# Editing a minibinder against uridine kinase

The target is uridine kinase from Xylanimonas cellulosilytica.

Target sequence: MARVEPEQLGLPRLAVERWETTTVANVAAGVVERARVVEASGGGRRHLVVVDGDGGSGKTTFARRLVAALPGSGLVHVDDVSWWLDWTDWTDAMLDGVVRPWLSGTDVDYRPPGWIAKGREGSVRATAARFLVLEGVGAGRRELAPYVSYAAFVTADPLVAQERILVRDIGTDGDTRDEVFAFYADSQRILVPFLLDQRPWERADLIVDGDHDAAGNDLRVARGLG

Starting binder: SDDLASMSREELRERLARLTELFLEYYASGPDALRRRYVPRSEDETEEERAARRALRRERIQNDPETREMARLLEERFEILKLLER

Backbone model:
Amino acid sequence: MARVEPEQLGLPRLAVERWETTTVANVAAGVVERARVVEASGGGRRHLVVVDGDGGSGKTTFARRLVAALPGSGLVHVDDVSWWLDWTDWTDAMLDGVVRPWLSGTDVDYRPPGWIAKGREGSVRATAARFLVLEGVGAGRRELAPYVSYAAFVTADPLVAQERILVRDIGTDGDTRDEVFAFYADSQRILVPFLLDQRPWERADLIVDGDHDAAGNDLRVARGLG
Amino acid sequence: SDDLASMSREELRERLARLTELFLEYYASGPDALRRRYVPRSEDETEEERAARRALRRERIQNDPETREMARLLEERFEILKLLER
């Protein structure tokens, strides 16, 4: 179990004994095989796949690559559902607006409460026939576990993760450093304790090395406990 | 900042421990949920939506001394960690 050191904030990188090198295609094949096992056991033919990890871990990049390798798949971001809603209290919105309707055969077409409240146009949409990938902080939370066919957790060194956020938020979005660190303070108070309580890595089928700087399609992974 | 670059590794670790302790005291005082509006980054944000998110972050810094101080402490802590890494 990861341990928070006094001189380190953020979600600690998971201690993995042995990493394996693989490809996104091989990971996708494993997701398909899990789906076949679930179907053979009498489960439905639609499969929720969750990708969890701390901010800056690389979870969004991994999730997009996985979707690209899974035919009949779509992607929903936790942050779109939680937008102007709550840091962690978004479960009912996600279950009622996305997960349950999709598993029952309805395409995802959902206007979250924050979108309605702020007049944001459009909706969260996915037309996935077989796989829905849900990515975000808390995607692997306990309340979603009964609905999940496959779970991945992306781990990273918190210093690496924070540096990625700085580069993105300052370089791409135009934030100042103090704006980034003000948000980081909120994240440390709220999301890190939430993840430490939820321990989604304990339910993950796959641990993904978010610190791995690979050109091309390779990944470093470990099998989870799940 | 510049003062950090002149510190020994031992001084940096002592400062790091102090800054972490100060943030943990802030953390333990509990969040003021009414002061928080969660506006995460969205991949499909319009330019207007991004500007609104950034304006809210700026407003918090301008209007909340506690937020400014915690941001400053965490930035200094981050810089110390970078120096100790190398």
């Amino acid at each position: 179990m990861a341990r928070v050191e006094p001189e380190q904030l953020g979600l600690p990188r998971l201690a993995v004994e042995r990493w394996e090198t693989t490809t996104v295609a091989n990971v996708a094949a494993g997701v398909v095989e899990r789906a076949r096992v679930v179907e053979a056991s009498g489960g439905g033919r639609r499969h929720l796949v969750v990708v969890d990890g701390d901010g800056g871990s690389g979870k969004t990049t991994f999730a997009r690559r996985l979707v690209a390798a899974l035919p009949g798949s779509g992607l929903v971001h936790v942050d779109d559902v939680s937008w102007w809603l709550d840091w962690t209290d978004w479960t009912d919105a996600m279950l009622d607006g996305v997960v349950r309707p999709w598993l029952s055969g309805t395409d995802v077409d959902y206007r979250p409460p924050g979108w309605i409240a702020k007049g944001r146009e459009g909706s969260v949409r996915a037309t996935a026939a077989r796989f829905l990938v849900l990515e975000g902080v808390g995607a692997g939370r306990r309340e979603l576990a009964p609905y999940v066919s496959y779970a991945a957790f992306v781990t990273a060194d918190p210093l690496v993760a924070q540096e990625r956020i700085l580069v993105r938020d300052i370089g791409t979005d135009g934030d100042t450093r103090d704006e980034v660190f003000a948000f980081y303070a909120d994240s440390q108070r709220i999301l890190v304790p939430f993840l430490l309580d939820q321990r989604p890595w304990e339910r993950a089928d796959l641990i993904v090395d978010g610190d791995h700087d690979a050109a091309g399609n390779d990944l470093r992974v470990a099998r989870g406990l799940g | 900042s510049d003062d950090l670059a002149s510190m020994s590794r031992e001084e940096l670790r002592e400062r790091l421990a102090r800054l972490t302790e100060l943030f943990l005291e802030y953390y333990a005082s509990g969040p003021d949920a009414l002061r928080r509006r969660y506006v995460p980054r969205s991949e499909d944000e319009t330019e207007e939506e991004r500007a609104a998110r950034r304006a809210l972050r700026r407003e918090r810094i301008q209007n909340d001394p506690e937020t400014r101080e915690m941001a400053r402490l965490l930035e200094e802590r981050f810089e110390i960690l970078k120096l100790l890494e190398r």

Every structure here, and every call on whether an edit raises, lowers or preserves binding, is computed rather than measured.

## Step 1: E75W+R77V

In binder helix 3, E75 forms a salt bridge with target R177 and touches F181, while R77 rests against target L9. The pair of edits is predicted to weaken binding greatly. The variant cannot be placed reliably on the target, so no contacts explain the loss. The starting binder remains the parent sequence, the best design so far.

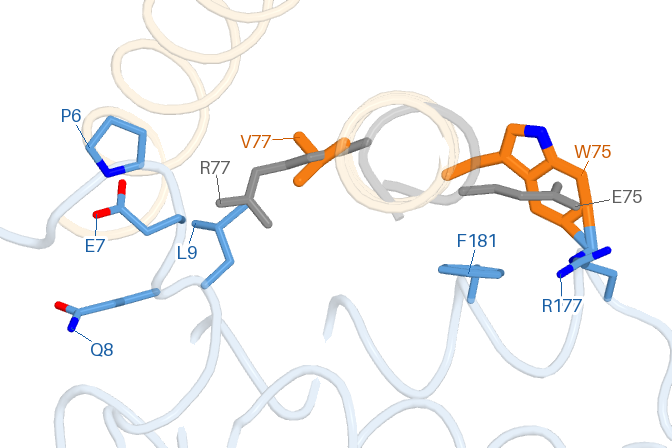
E75W+R77V near target L9, R177 and F181, with old side chains gray, new ones orange and target residues blue. Each close-up shows one of several predicted models, with close polar atoms joined by dashes; the description keeps to bonds found in a majority of the models.

## Step 2: E75K+E85D

Binder E75 pairs with target R177, and binder E85 only grazes target L159. These edits hurt predicted binding. K75 keeps target F181 but pairs with D178 instead, and D85 has no steady partner. A likely cost is placing a positive charge beside target R177.

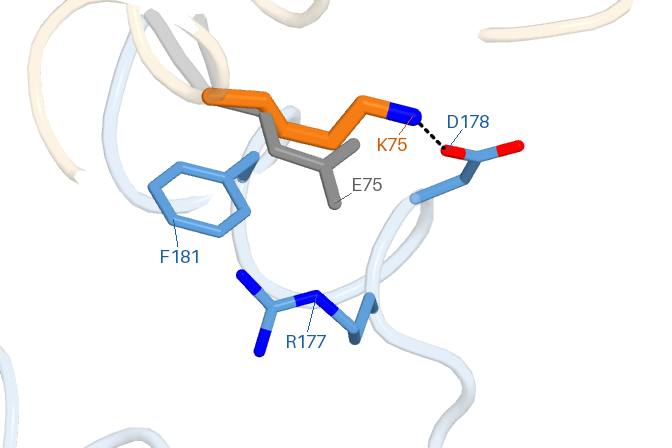
E75K with target R177, D178 and F181.

## Step 3: Y26F+L81I

Y26, in binder helix 1, hydrogen-bonds to target R189; L81, in helix 3, touches target L159. If both edits are introduced, the computed verdict is impairment. I81 still reaches L159, but F26 loses R189, plausibly because it lacks the hydroxyl.

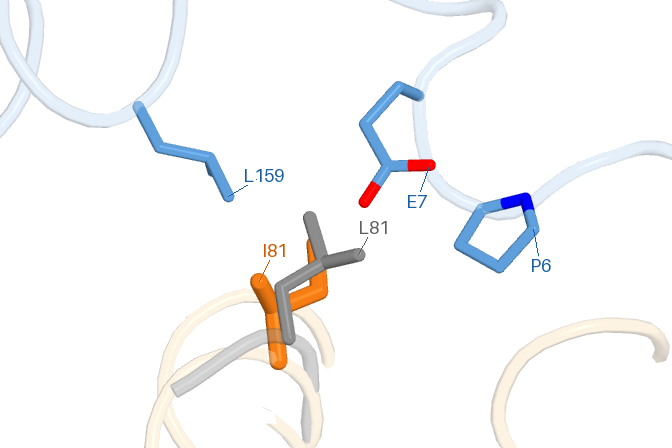
L81I with target P6, E7 and L159.

## Step 4: T67L+E79D

In binder helix 3, T67 sits against target A182 and E79 pairs with target R177. With these edits in place, the binder is predicted to outbind the parent sequence, and both carry forward. Each position keeps its partner, and binder E85 settles against target L159. Leucine may suit the nonpolar A182 better, but the contacts say little about which edit helps.

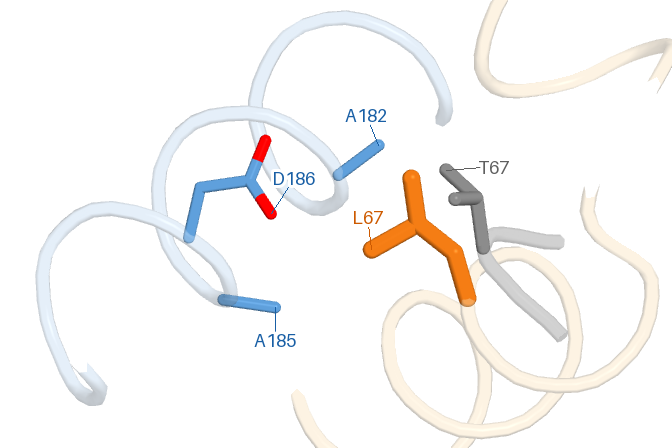
T67L with target A182, A185 and D186.

## Step 5: R37P+A52E

R37, in the binder's loop, brushes target W84; A52, in helix 2, has no steady contact. What these edits do is boost predicted binding, so both join the parent sequence. P37 and E52 lie against W84, and E52 forms a salt bridge with target K118. Binder helix 1 gains contacts with target R3, V4 and P6 while losing some with R189. Proline may steady the loop as glutamate adds a charge pair, though their effects cannot be separated.

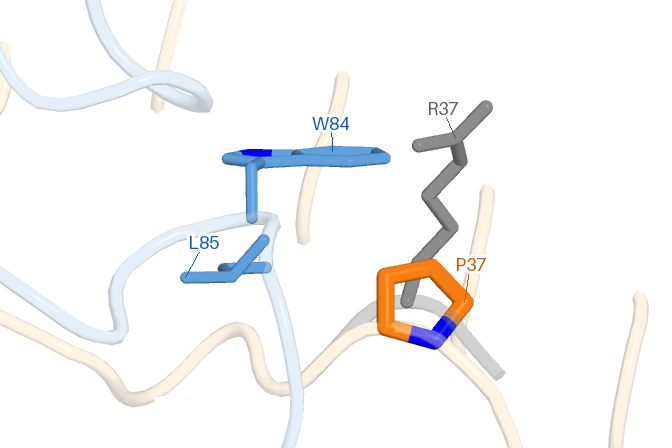
R37P with target W84 and L85.

## Step 6: E45T+R60P

Binder loop residue E45 sits near the like-charged target D173; R60, in helix 2, pairs with target D186. The combination sharply weakens modelled binding. T45 just grazes target R120, and P60 has no steady contact. Proline removes a salt bridge and probably distorts the helix, outweighing any relief from repulsion.

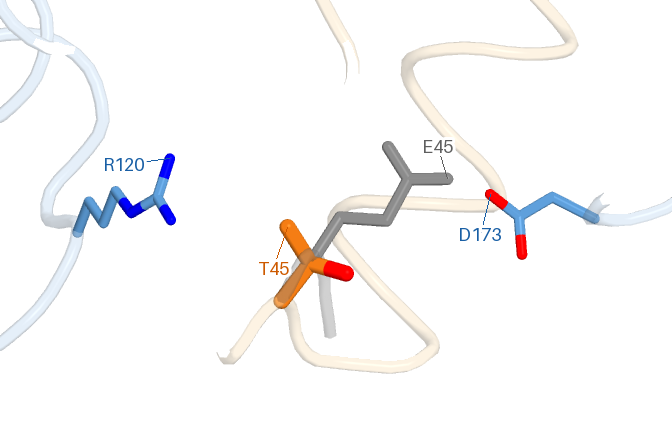
E45T with target R120 and D173.

## Step 7: Y38L+R77H

Binder Y38 hydrogen-bonds to target D79, nestles among S82, D86, W87 and F183, and bonds backbone to backbone with W84. Binder R77 now hydrogen-bonds to target Q162 and the P6 backbone, besides touching L9. Replacing both hurts predicted binding. L38 shifts toward target D186, losing the D79 and W84 bonds, and H77 keeps only L9. Either set of lost hydrogen bonds could account for the drop.

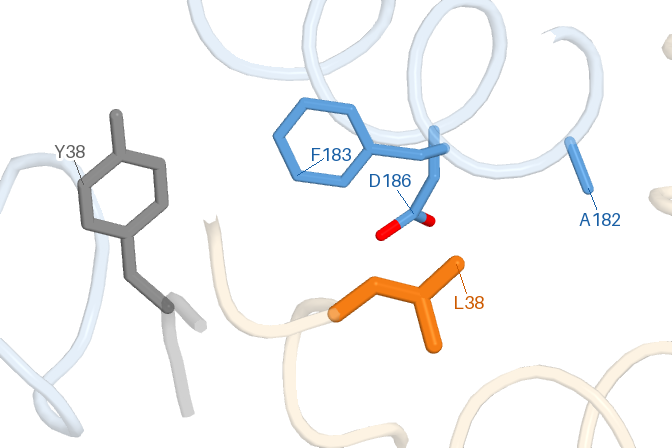
Y38L with target A182, F183 and D186, the old binder laid onto the new pose.

## Step 8: V39P+F78H

Binder loop residue V39 touches target W84; F78, in helix 3, meets target L166, I170 and F181. If both edits go in, the predicted result is severe impairment. P39 retains W84, while H78 hydrogen-bonds to target E163 but loses I170. A polar ring probably suits this hydrophobic patch poorly, and proline may also strain the loop.

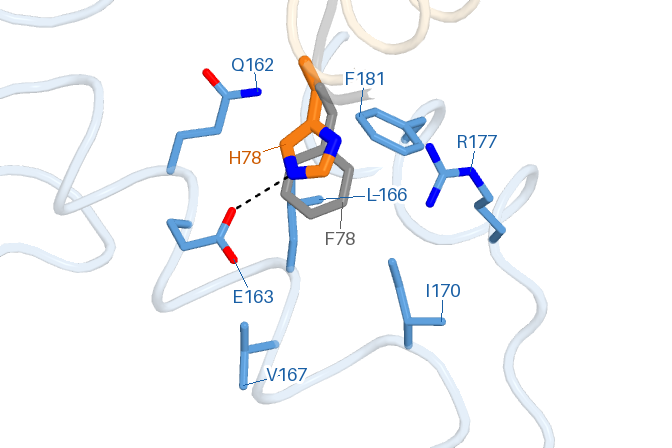
F78H with target E163, L166, I170 and F181.

## Step 9: V39M+R77F

Binder V39 leans on target W84, and binder R77 links target P6, L9 and Q162. With these edits in place, the binder is expected to fall far short of the parent sequence. No dependable bound arrangement emerges. Phenylalanine cannot make arginine's side-chain hydrogen bonds, which may contribute.

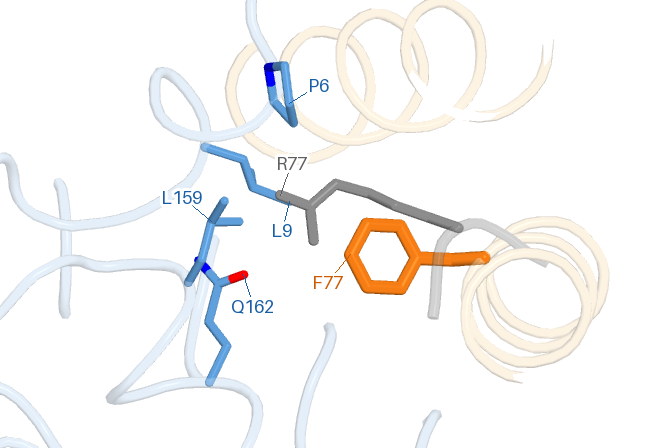
R77F with target P6, L9 and Q162, the variant laid onto the earlier design's pose.

## Step 10: R35I+R77N

Binder loop residue R35 skims target D86, while binder R77 bonds to target P6 and Q162. The effect of these edits is a large reduction in predicted binding. I35 has no steady partner, N77 retains only target L9, and helix 1 loses contacts with target R3, V4 and P6. Asparagine is polar but probably too short to reproduce arginine's bonds.

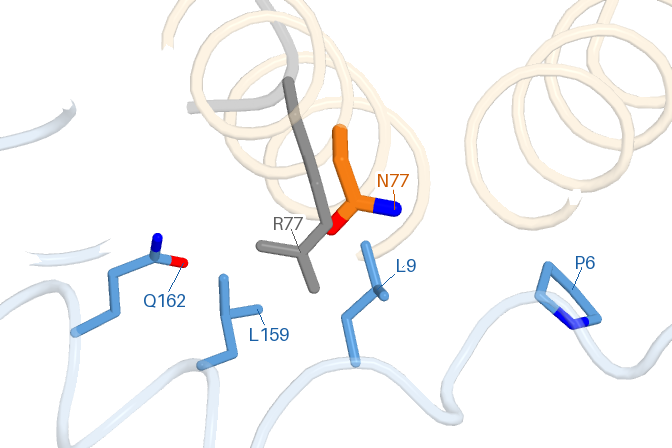
R77N with target P6, L9 and Q162.

## Step 11: E14F+E66D

E14, in binder helix 1, only just reaches target R3; E66, in helix 3, pairs with target R189. The edits leave predicted binding about as it is and are not kept. F14 remains marginal, and D66 loses the salt bridge. That bridge may be dispensable, or offset by a regained bond from the binder's G30 backbone to R189.

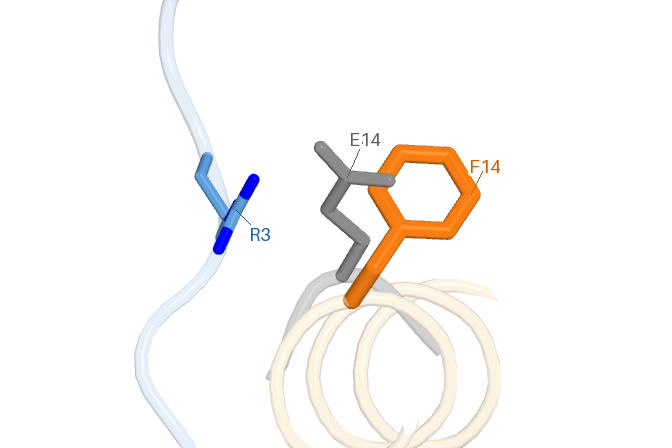
E14F with target R3.

## Step 12: E52W+R54Y

Consider binder helix 2, where E52 contacts target W84 and K118, and R54 pairs with target D175 and E179 while bonding to the G174 backbone. These edits hurt computed binding. W52 touches target W83, W84 and K118, and Y54 keeps the G174 bond, but both positions lose their salt bridges. Aromatic contact seems a poor substitute for charge pairing here.

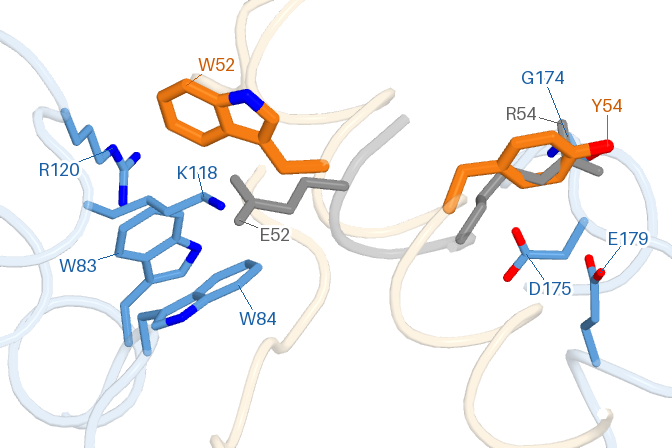
E52W+R54Y with target W84, K118, D175 and E179.

## Step 13: Y38F+P40A

In the binder's loop, Y38 hydrogen-bonds to target D79 and P40 rests on target W83. If both are changed, the modelled verdict is impairment. F38 loses the D79 and W84 bonds and moves toward target A182 and D186; A40 touches D79 instead of W83. The shift resembles that of L38, suggesting that the tyrosine hydroxyl helps position the loop.

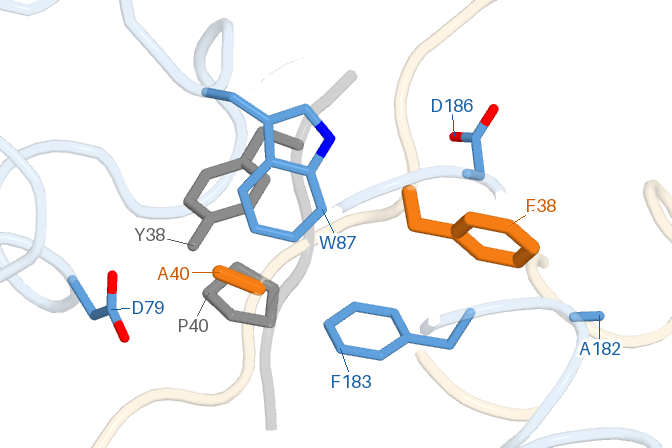
Y38F+P40A with target D79, W87, F183 and D186, the old binder laid onto the new pose.

## Step 14: R41K+R54L

Binder loop residue R41 forms salt bridges with target D169 and D173, as binder R54 does with target D175 and E179. With these edits, the binder is predicted to underperform the parent sequence. K41 holds only D173, and L54 touches target G174 and D175 without polar bonds. This acidic stretch appears to favor arginine, which can engage several partners at once.

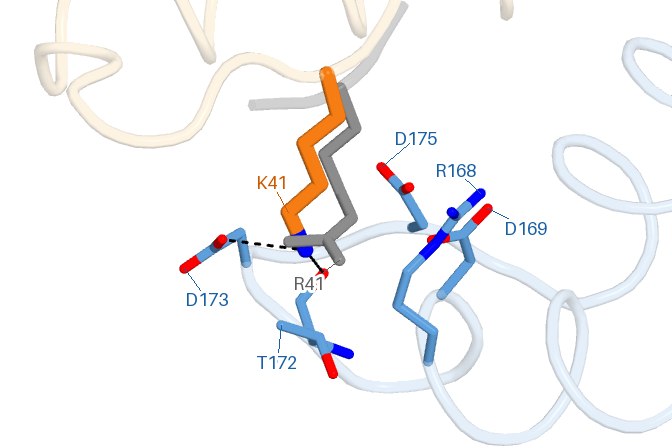
R41K with target D169, T172 and D173.

## Step 15: E45Y+R77Q

Binder E45 lies near target D173, and binder R77 bonds to target P6 and Q162. What these edits do is cut predicted binding steeply. Y45 gains a hydrogen bond to target W83, but Q77 keeps only target L9. As with histidine and asparagine, the missing arginine bonds are a plausible cause.

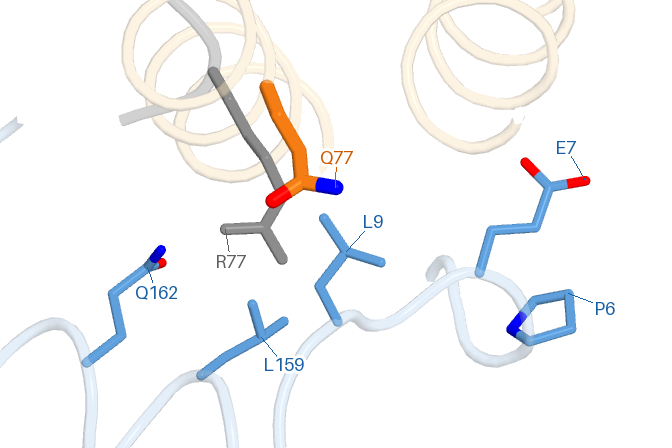
R77Q with target P6, L9 and Q162.

## Step 16: R77F+F78N

Binder R77 holds target P6, L9 and Q162, and its neighbor F78 covers target L166, I170 and F181. Together, the edits greatly weaken predicted binding. The variant has no trustworthy placement, so new contacts are unknown. Removing hydrogen-bond donors and an adjacent hydrophobic anchor may undermine this end of helix 3.

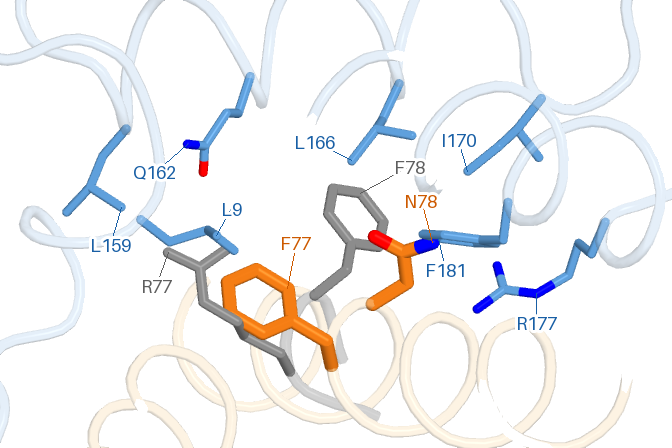
R77F+F78N with target L9, Q162, L166 and F181, the variant laid onto the earlier design's pose.

## T67L+E79D+R37P+A52E

The best design carries the edits from steps 4 and 5 and is predicted to bind far better than the start.

Final binder: SDDLASMSREELRERLARLTELFLEYYASGPDALRRPYVPRSEDETEEERAERRALRRERIQNDPELREMARLLEERFDILKLLER

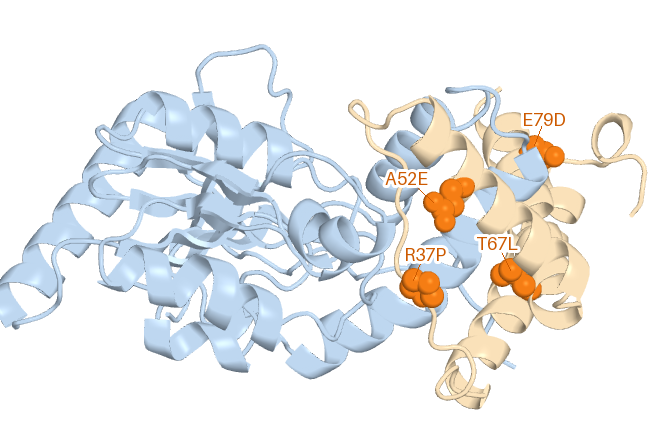
The final complex, with the target pale blue, the binder pale orange and side chains that differ from the start as orange spheres.

## What this target wants

Because edits come in pairs, preferences at single positions are inferences. In binder helix 3, the predictions favor arginine at 77, reaching target P6 and Q162, and a nonpolar aromatic at 78 against target L166, I170 and F181. They also favor acids at 75 and 79 facing target R177, with leucine at 67 beside target A182.

In the binder's loop and helix 2, they favor tyrosine at 38 for target D79, and proline at 37 with glutamate at 52 around target W84 and K118. Arginines at 41, 54 and 60 match the target's acidic D169, D173, D175, E179 and D186.

The predictions argue against replacing binder R77 or Y38, making position 78 polar, putting proline at helical position 60, or trading the salt bridges at 52 and 54 for uncharged bulk.